Mutations in a nanobody designed against a bulb-type lectin domain-containing protein

The target is a bulb-type lectin domain-containing protein from Percomorphaceae: MSKSFISTNQELRRGDSLVSNNGDCKAVFQDDGNFVLYMLIPVSKWIPVWASNTVGPNPYRLILQADTNLVIYDKTYNPVWASGNYDPKGGHQRMRLTLTDDAKLQVEDDAKPIWCNGCRL

The starting nanobody, numbered sequentially along its chain, is: QVQLVESGGGLVQAGDSLRLSCAASGRTDRILFQGWFRQAPGKERERVASILLSTGGKDYADSVKGRFTISRDNAKRTLYLQMNTLKPEDTAVYYCAAYRPGRSDYWGQGTQVTVSS

The predicted pose of the binder on its target:
Amino acid sequence: MSKSFISTNQELRRGDSLVSNNGDCKAVFQDDGNFVLYMLIPVSKWIPVWASNTVGPNPYRLILQADTNLVIYDKTYNPVWASGNYDPKGGHQRMRLTLTDDAKLQVEDDAKPIWCNGCRL
Amino acid sequence: QVQLVESGGGLVQAGDSLRLSCAASGRTDRILFQGWFRQAPGKERERVASILLSTGGKDYADSVKGRFTISRDNAKRTLYLQMNTLKPEDTAVYYCAAYRPGRSDYWGQGTQVTVSS
Repeated sequence: MSKSFISTNQELRRGDSLVSNNGDCKAVFQDDGNFVLYMLIPVSKWIPVWASNTVGPNPYRLILQADTNLVIYDKTYNPVWASGNYDPKGGHQRMRLTLTDDAKLQVEDDAKPIWCNGCRL
Repeated sequence: QVQLVESGGGLVQAGDSLRLSCAASGRTDRILFQGWFRQAPGKERERVASILLSTGGKDYADSVKGRFTISRDNAKRTLYLQMNTLKPEDTAVYYCAAYRPGRSDYWGQGTQVTVSS
């Protein structure tokens, strides 16, 4: 059973996923290091529709940080990908990374979207 | 109901270009995904290129990256596939597909593309 979101300071590791509430979308942190958003098309299997493009041995964890940044790190905490939104003051405690039923992967701060995978907010 | 009609297929030589069109009609609101799929004889249907309408994001199969471009004309409700530097292995029936939430998918009849050496 998978969740559609993670909260502030939570993380995804290789093999972990988010699944949208209607079950039609999943975002998978893959064993190859890529973070990939899929849609379920009934005639086809899971079709990739977005990716972080982080294939490689180094990507290790994806974390939603209290500075509002969504970051993939290697094991030694070097960033390998980031959403690029951040508040250097930090302290944002009511955040989610949510996978929506319309295939948006978005960061919400106190329920307000502040980043998504290529869409306008 | 959504109706999709492909056009633009044909017989061409390796290295040529073709542009496929997919005209959409009917209830085209709430389409979340549009894409091009292809099926060669004896093979399974595979995704070639797609647009996610919620984000505008485009995605391509590795075998066509750099050669094919997906685009859409919203006013004409038409999806395009520009196919450059065609190879014999691109020979297939090309299908346009659209997906609405709730697992309602729609497919065109297909248009044949044949690339000779």

All structures and outcomes here are computed predictions, and nothing has been measured in a laboratory.

(1) In silico, the affinity of the S54E, P101T design declines relative to the starting nanobody, which remains the baseline. Binder S54, in CDR2, hydrogen-bonds to the backbone of target D102 and lies against target D102 and K104, whereas P101, in CDR3, has no consistent contact. The mutant cannot be placed reliably on the target. Glutamate would remove the hydroxyl donor and bring a negative charge beside an aspartate, a plausible cost, although the two mutations are not separated here.

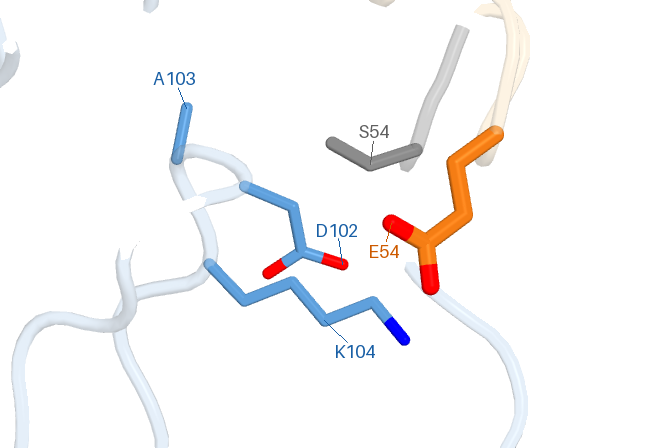
Binder mutation S54E is laid onto the earlier design's pose beside target D102, A103 and K104, with the old side chain gray, the new one orange and target residues blue. Only one of the repeated predictions is pictured each time, with dashes for its possible hydrogen bonds; only those that persist from model to model count as bonds in the text.

(2) The binder with L52F and D105Y is a weaker predicted hit than the baseline and is set aside. Its CDR2 residue L52 rests on a hydrophobic patch of target M39, V49 and A103, while its CDR3 residue D105 only grazes target P42. No dependable binding mode emerges for the mutant. Either aromatic ring may be too bulky for its site.

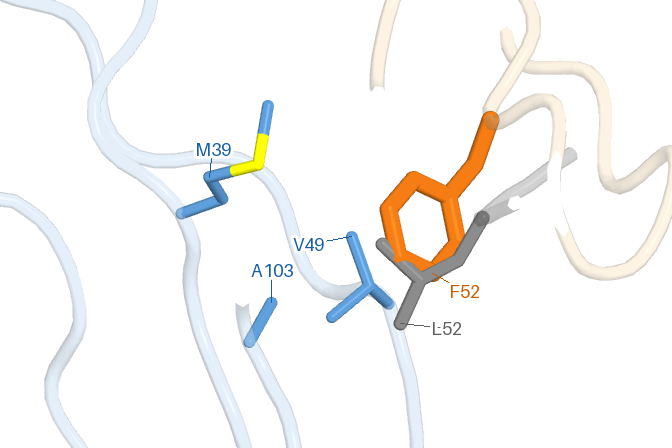
Binder mutation L52F is shown with target M39, V49 and A103.

(3) Y99W with D105V is likely a large setback, and the baseline stands. Binder Y99, in CDR3, hydrogen-bonds to target D24 and packs against target M39 and I41. Tryptophan is larger and lacks the hydroxyl, while valine removes a charge from the binder near target P42. Losing the bond to D24 may matter, but the mutant's placement is too uncertain to show this.

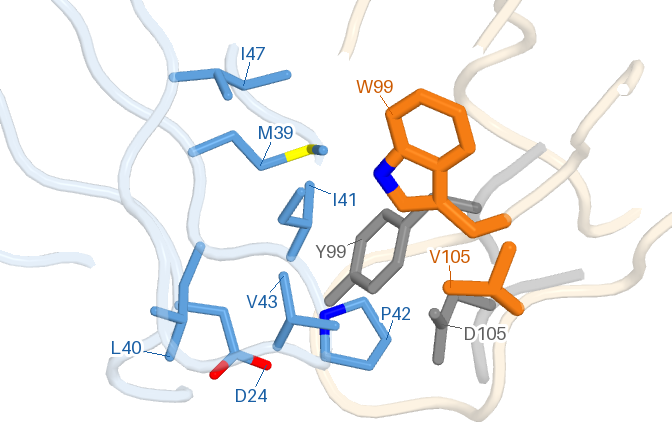
Binder mutations Y99W and D105V are shown with target D24, M39, L40, I41, P42, V43 and I47.

(4) Against the target, the T55G, R103K form is predicted to perform worse than the baseline and is not kept. Binder T55, in CDR2, touches target C119, and binder R103, in CDR3, forms a salt bridge with target D24. The new contacts are unresolved. Glycine removes a packing side chain and makes the loop more flexible, while lysine keeps the charge but has less reach than arginine. Either could contribute.

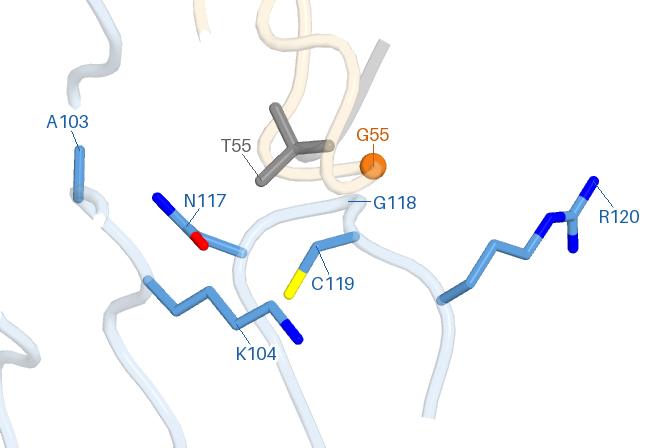
Binder mutation T55G is shown with target A103, K104, N117, G118, C119 and R120.

(5) Y99H with R103K leaves the binder's modelled hold on the target looser, so the baseline is unchanged. Both original residues engage target D24, the tyrosine by a hydrogen bond and the arginine by a salt bridge. Their shorter replacements may reach this carboxylate less well, though the mutant yields no trustworthy pose in which to check.

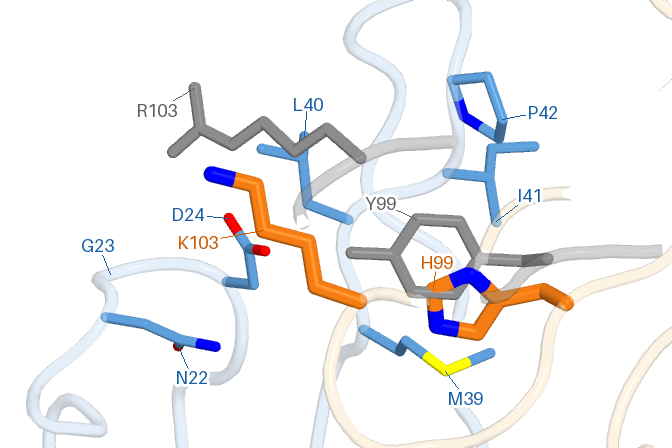
Binder mutations Y99H and R103K are shown with target N22, G23, D24, M39, L40, I41 and P42.

(6) The computed affinity of the Y99P design falls below that of the baseline, and the mutation is dropped. Proline cannot donate the tyrosine's hydrogen bond to target D24, offers less surface to target M39 and I41, and constrains the CDR3 backbone. With the mutant's position on the target unsettled, any of these could explain the decline.

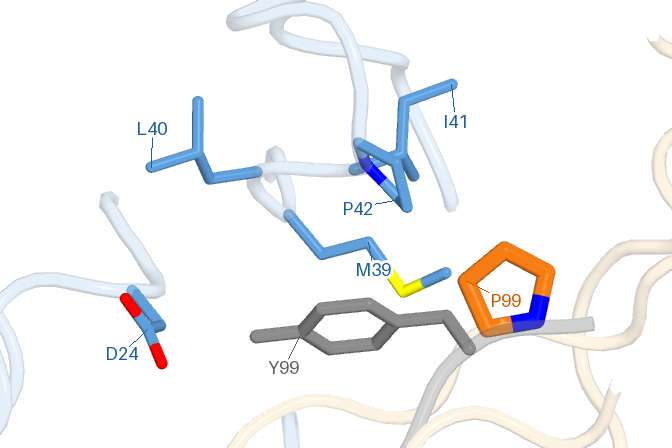
Binder mutation Y99P is shown with target D24, M39, L40, I41 and P42.

(7) The binder with L32K is a far weaker predicted hit than the baseline and is discarded. Binder L32, in CDR1, sits against target M39 and D102. Lysine might seem a natural partner for the aspartate, yet no reliable complex is obtained. A long, charged side chain probably fits poorly in the space beside the methionine.

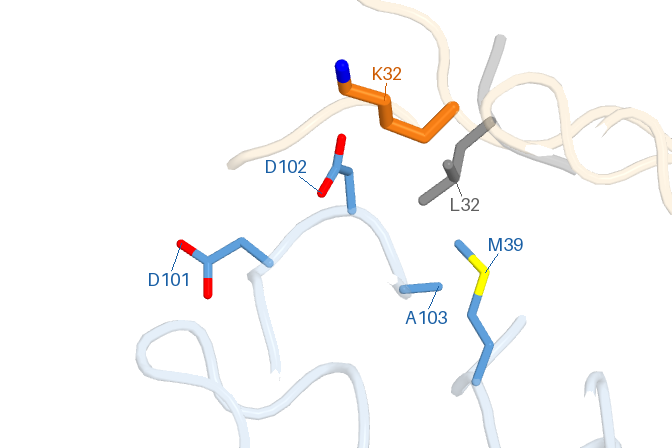
Binder mutation L32K is shown with target M39, D101, D102 and A103.

(8) S54L is likely a setback, and the starting nanobody remains the baseline. A leucine side chain cannot reproduce the serine's hydrogen bond to the backbone of target D102, and it needs more room beside target K104. Its contacts cannot be assigned, but the result agrees with design 1 in suggesting that a small hydroxyl-bearing residue suits this position.

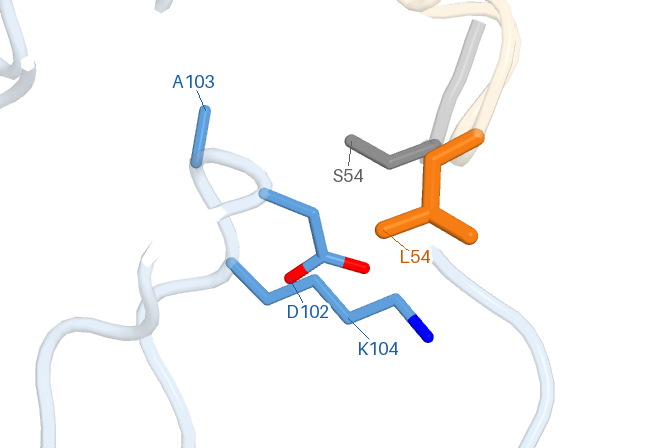
Binder mutation S54L is laid onto the earlier design's pose beside target D102, A103 and K104.

(9) The Y99K, P101T form is predicted to perform better against the target and becomes the baseline. Where tyrosine made a hydrogen bond to target D24, binder K99 makes a salt bridge. It also packs against target D24, M39 and L40 and hydrogen-bonds to the L40 backbone. Binder T101 meets target D102, whereas proline had no stable partner. The pose shifts: binder R30 pairs with target D102, and binder F33 and F37 reach target P42. In exchange, binder R47 leaves target I47, binder L52 leaves target A103, and binder S54 loses its hydrogen bond. A flexible cation plausibly suits the carboxylate and nearby backbone, but neither mutation can be credited alone.

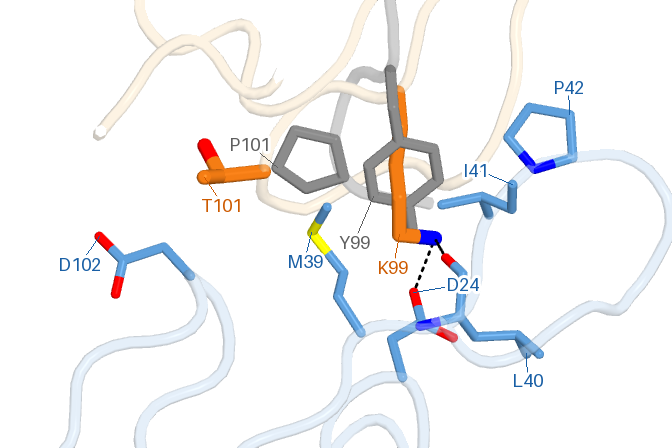
Binder mutations Y99K and P101T are shown with target D24, M39, L40, I41, P42 and D102.

(10) L32A leaves the binder's predicted hold much tighter than the baseline's and is carried forward with Y99K and P101T. Alanine keeps the leucine's contact with target D102 and gives up that with target M39. Binder L52 now packs against M39, and the binder's framework residues F37 and R47 meet target I41. The binder loses the R30 salt bridge, along with packing of F33 on target I47 and of K99 on target L40. The gain despite these losses suggests that a smaller residue at 32 lets the surrounding surfaces settle together.

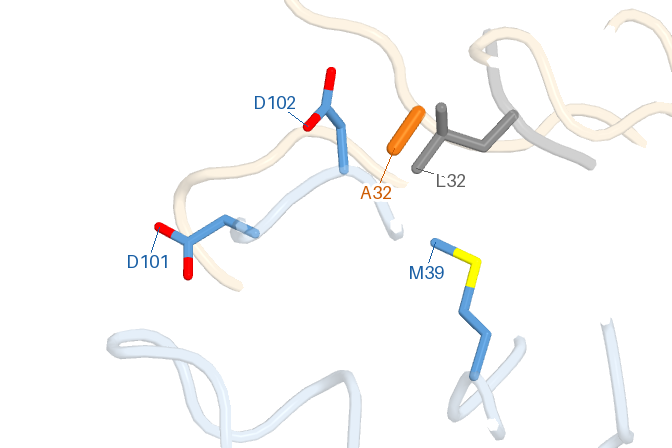
Binder mutation L32A is shown with target M39, D101 and D102.

(11) In silico, the affinity of the A32R, D105H design drops sharply, and design 10 remains the baseline. There, binder A32 contacts target D102 and binder D105 lies against target P42. The mutant has no well-defined pose. As with lysine in design 7, a long cation at 32 may crowd the interface despite the nearby aspartates, although D105H could share the cost.

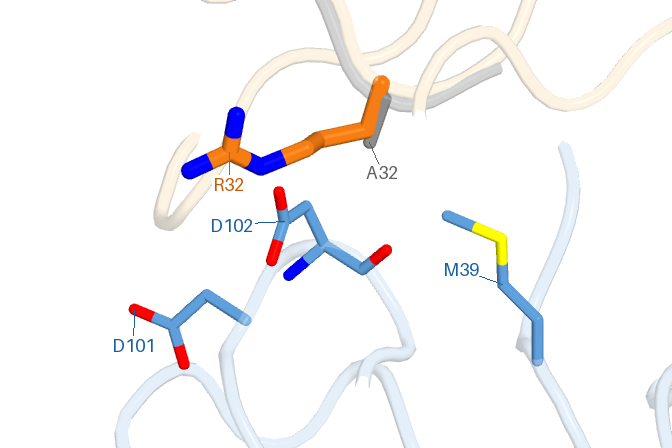
Binder mutation A32R is laid onto the earlier design's pose beside target M39, D101 and D102.

(12) The binder with F33Y and K99R is a weaker predicted hit than the baseline and is not retained. In CDR1, Y33 covers target M39, I41 and P42, as phenylalanine does. Binder R99 preserves the salt bridge to target D24 and the hydrogen bond to the target L40 backbone. Elsewhere, binder R103 gains a salt bridge with D24, but binder R47 approaches the like-charged target K45 and binder R45 loses contact with target V43. These last changes may outweigh the added ion pair.

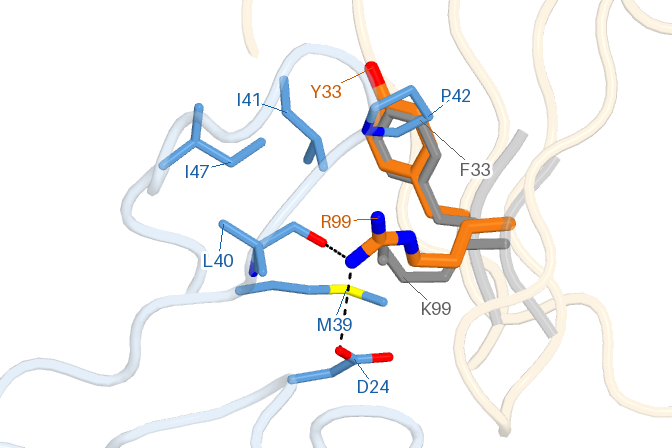
Binder mutations K99R and F33Y are shown with target D24, M39, L40, I41, P42 and I47.

(13) A32N with T55V is likely a major setback, and the baseline is kept. Binder N32 retains contact with target D102, reaches target M39 and hydrogen-bonds to the backbone of target D101. Binder V55 touches target C119, as threonine does, and binder S54 gains packing against D102. These contacts do not explain the decline. Extra bulk at 32 would fit the earlier results, but loss of the threonine hydroxyl may also matter.

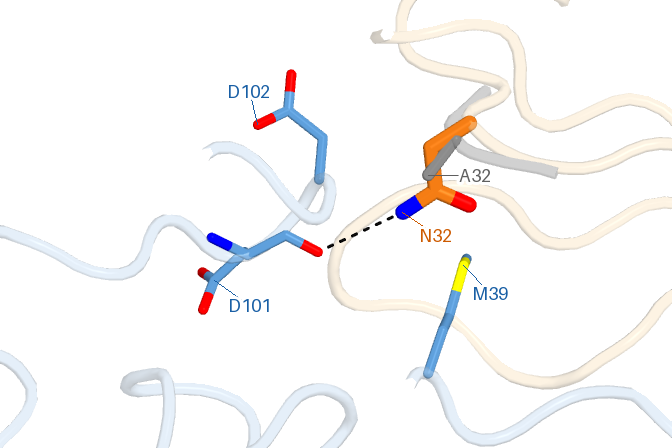
Binder mutation A32N is shown with target M39, D101 and D102.

(14) Against the target, the K99R form is expected to perform worse than the baseline, so lysine stays. Arginine keeps both polar interactions, with target D24 and the target L40 backbone, while packing moves from target D24 and I41 to L40, I41 and P42. Binder R45 again parts from target V43. Charge alone is apparently insufficient, and the broader guanidinium group may displace neighboring contacts. The decline in design 12 therefore need not come from F33Y.

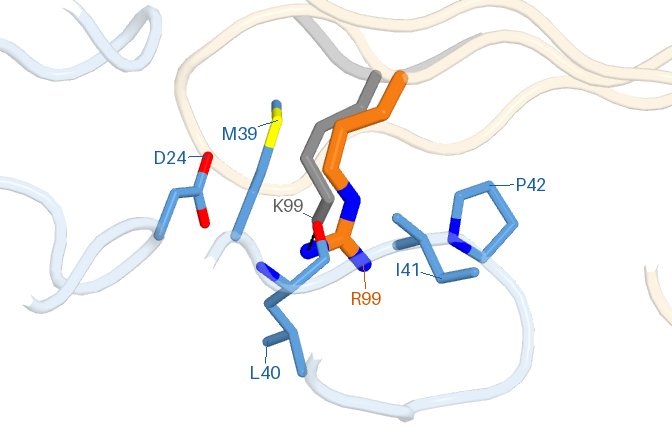
Binder mutation K99R is shown with target D24, M39, L40, I41 and P42.

(15) F33Y with D105I leaves the modelled hold far looser than the baseline's, and neither is adopted. Binder F33 lies on target M39, I41 and P42, and binder D105 also touches P42. No credible arrangement is found for the mutant. Tyrosine preserves the ring's contacts in design 12, which casts suspicion on the hydrophobic, branched isoleucine, but D105I is not tested alone.

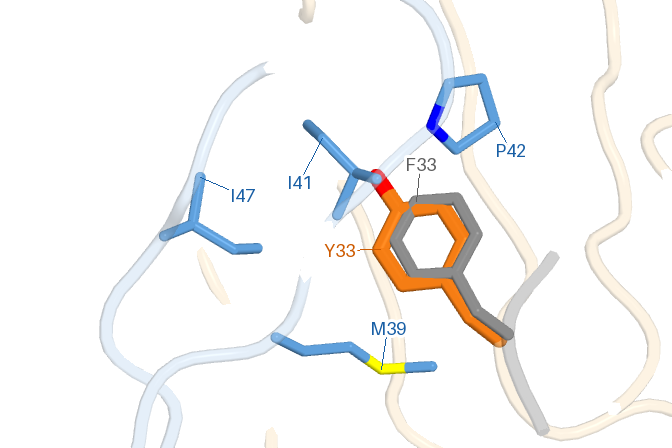
Binder mutation F33Y is shown with target M39, I41, P42 and I47.

(16) The computed affinity of the G57V, R100D design improves over the baseline, and both mutations are kept. Neither binder G57, in CDR2, nor R100, in CDR3, has a persistent target contact, and their replacements only brush target V49 and D24, respectively. Elsewhere, binder R47, K99 and R103 gain packing against target I47, L40 and D24, in that order. Binder L52 leaves target M39, and K99 loses its hydrogen bond to the L40 backbone. The benefit may be indirect, through loop shape or charge balance, and cannot be assigned to either mutation.

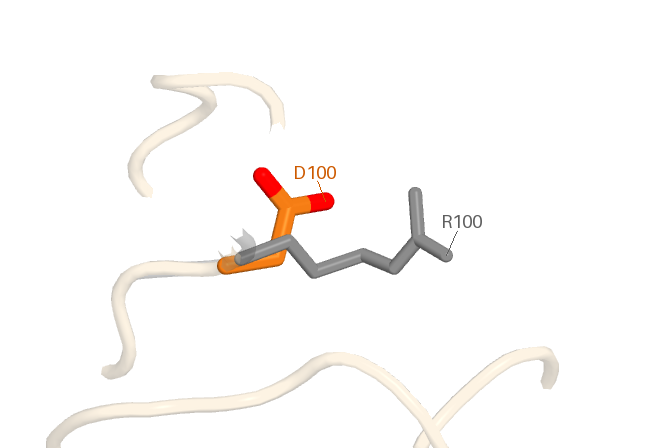
Binder mutation R100D is shown, with no target residue near enough to be drawn.

Design 16 is the best overall and is predicted to bind far better than the starting nanobody. It carries L32A, G57V, Y99K, R100D and P101T: QVQLVESGGGLVQAGDSLRLSCAASGRTDRIAFQGWFRQAPGKERERVASILLSTGVKDYADSVKGRFTISRDNAKRTLYLQMNTLKPEDTAVYYCAAKDTGRSDYWGQGTQVTVSS

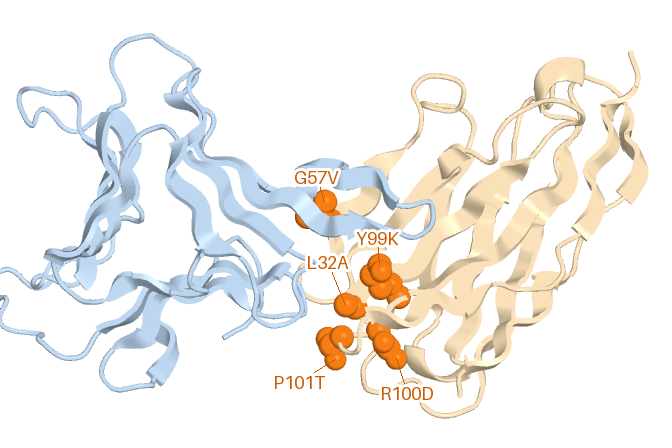
The whole final complex is shown with the target pale blue, the binder pale orange and side chains that differ from the start as orange spheres.

The predictions favor a binder that covers the target's hydrophobic stretch from M39 to V43 and supplies positive charge to target D24. Binder F33 and the framework aromatics F37 and W107 cover that stretch, supported by R45, R47, A97 and D105. Binder K99 and R103 form the salt bridges to D24, with lysine preferred over arginine at 99.

Around target D101 to K104, the predictions favor compact binder side chains: alanine at 32, a hydrogen-bonding serine at 54 and, with less certainty, threonine at 101. Nearby, binder L52 provides aliphatic packing against target V49 and A103, and binder T55 lies against target G118 and C119. Binder V57 and D100 are supported only as a pair.

The clearest things to avoid in the binder are long or bulky residues at 32 and 54, including cations at 32 that appear to complement the target's aspartates, and proline at 99. Replacements at binder positions 33, 52, 55, 103 and 105, and tryptophan or histidine at 99, are also disfavored, though only on the evidence of paired mutations.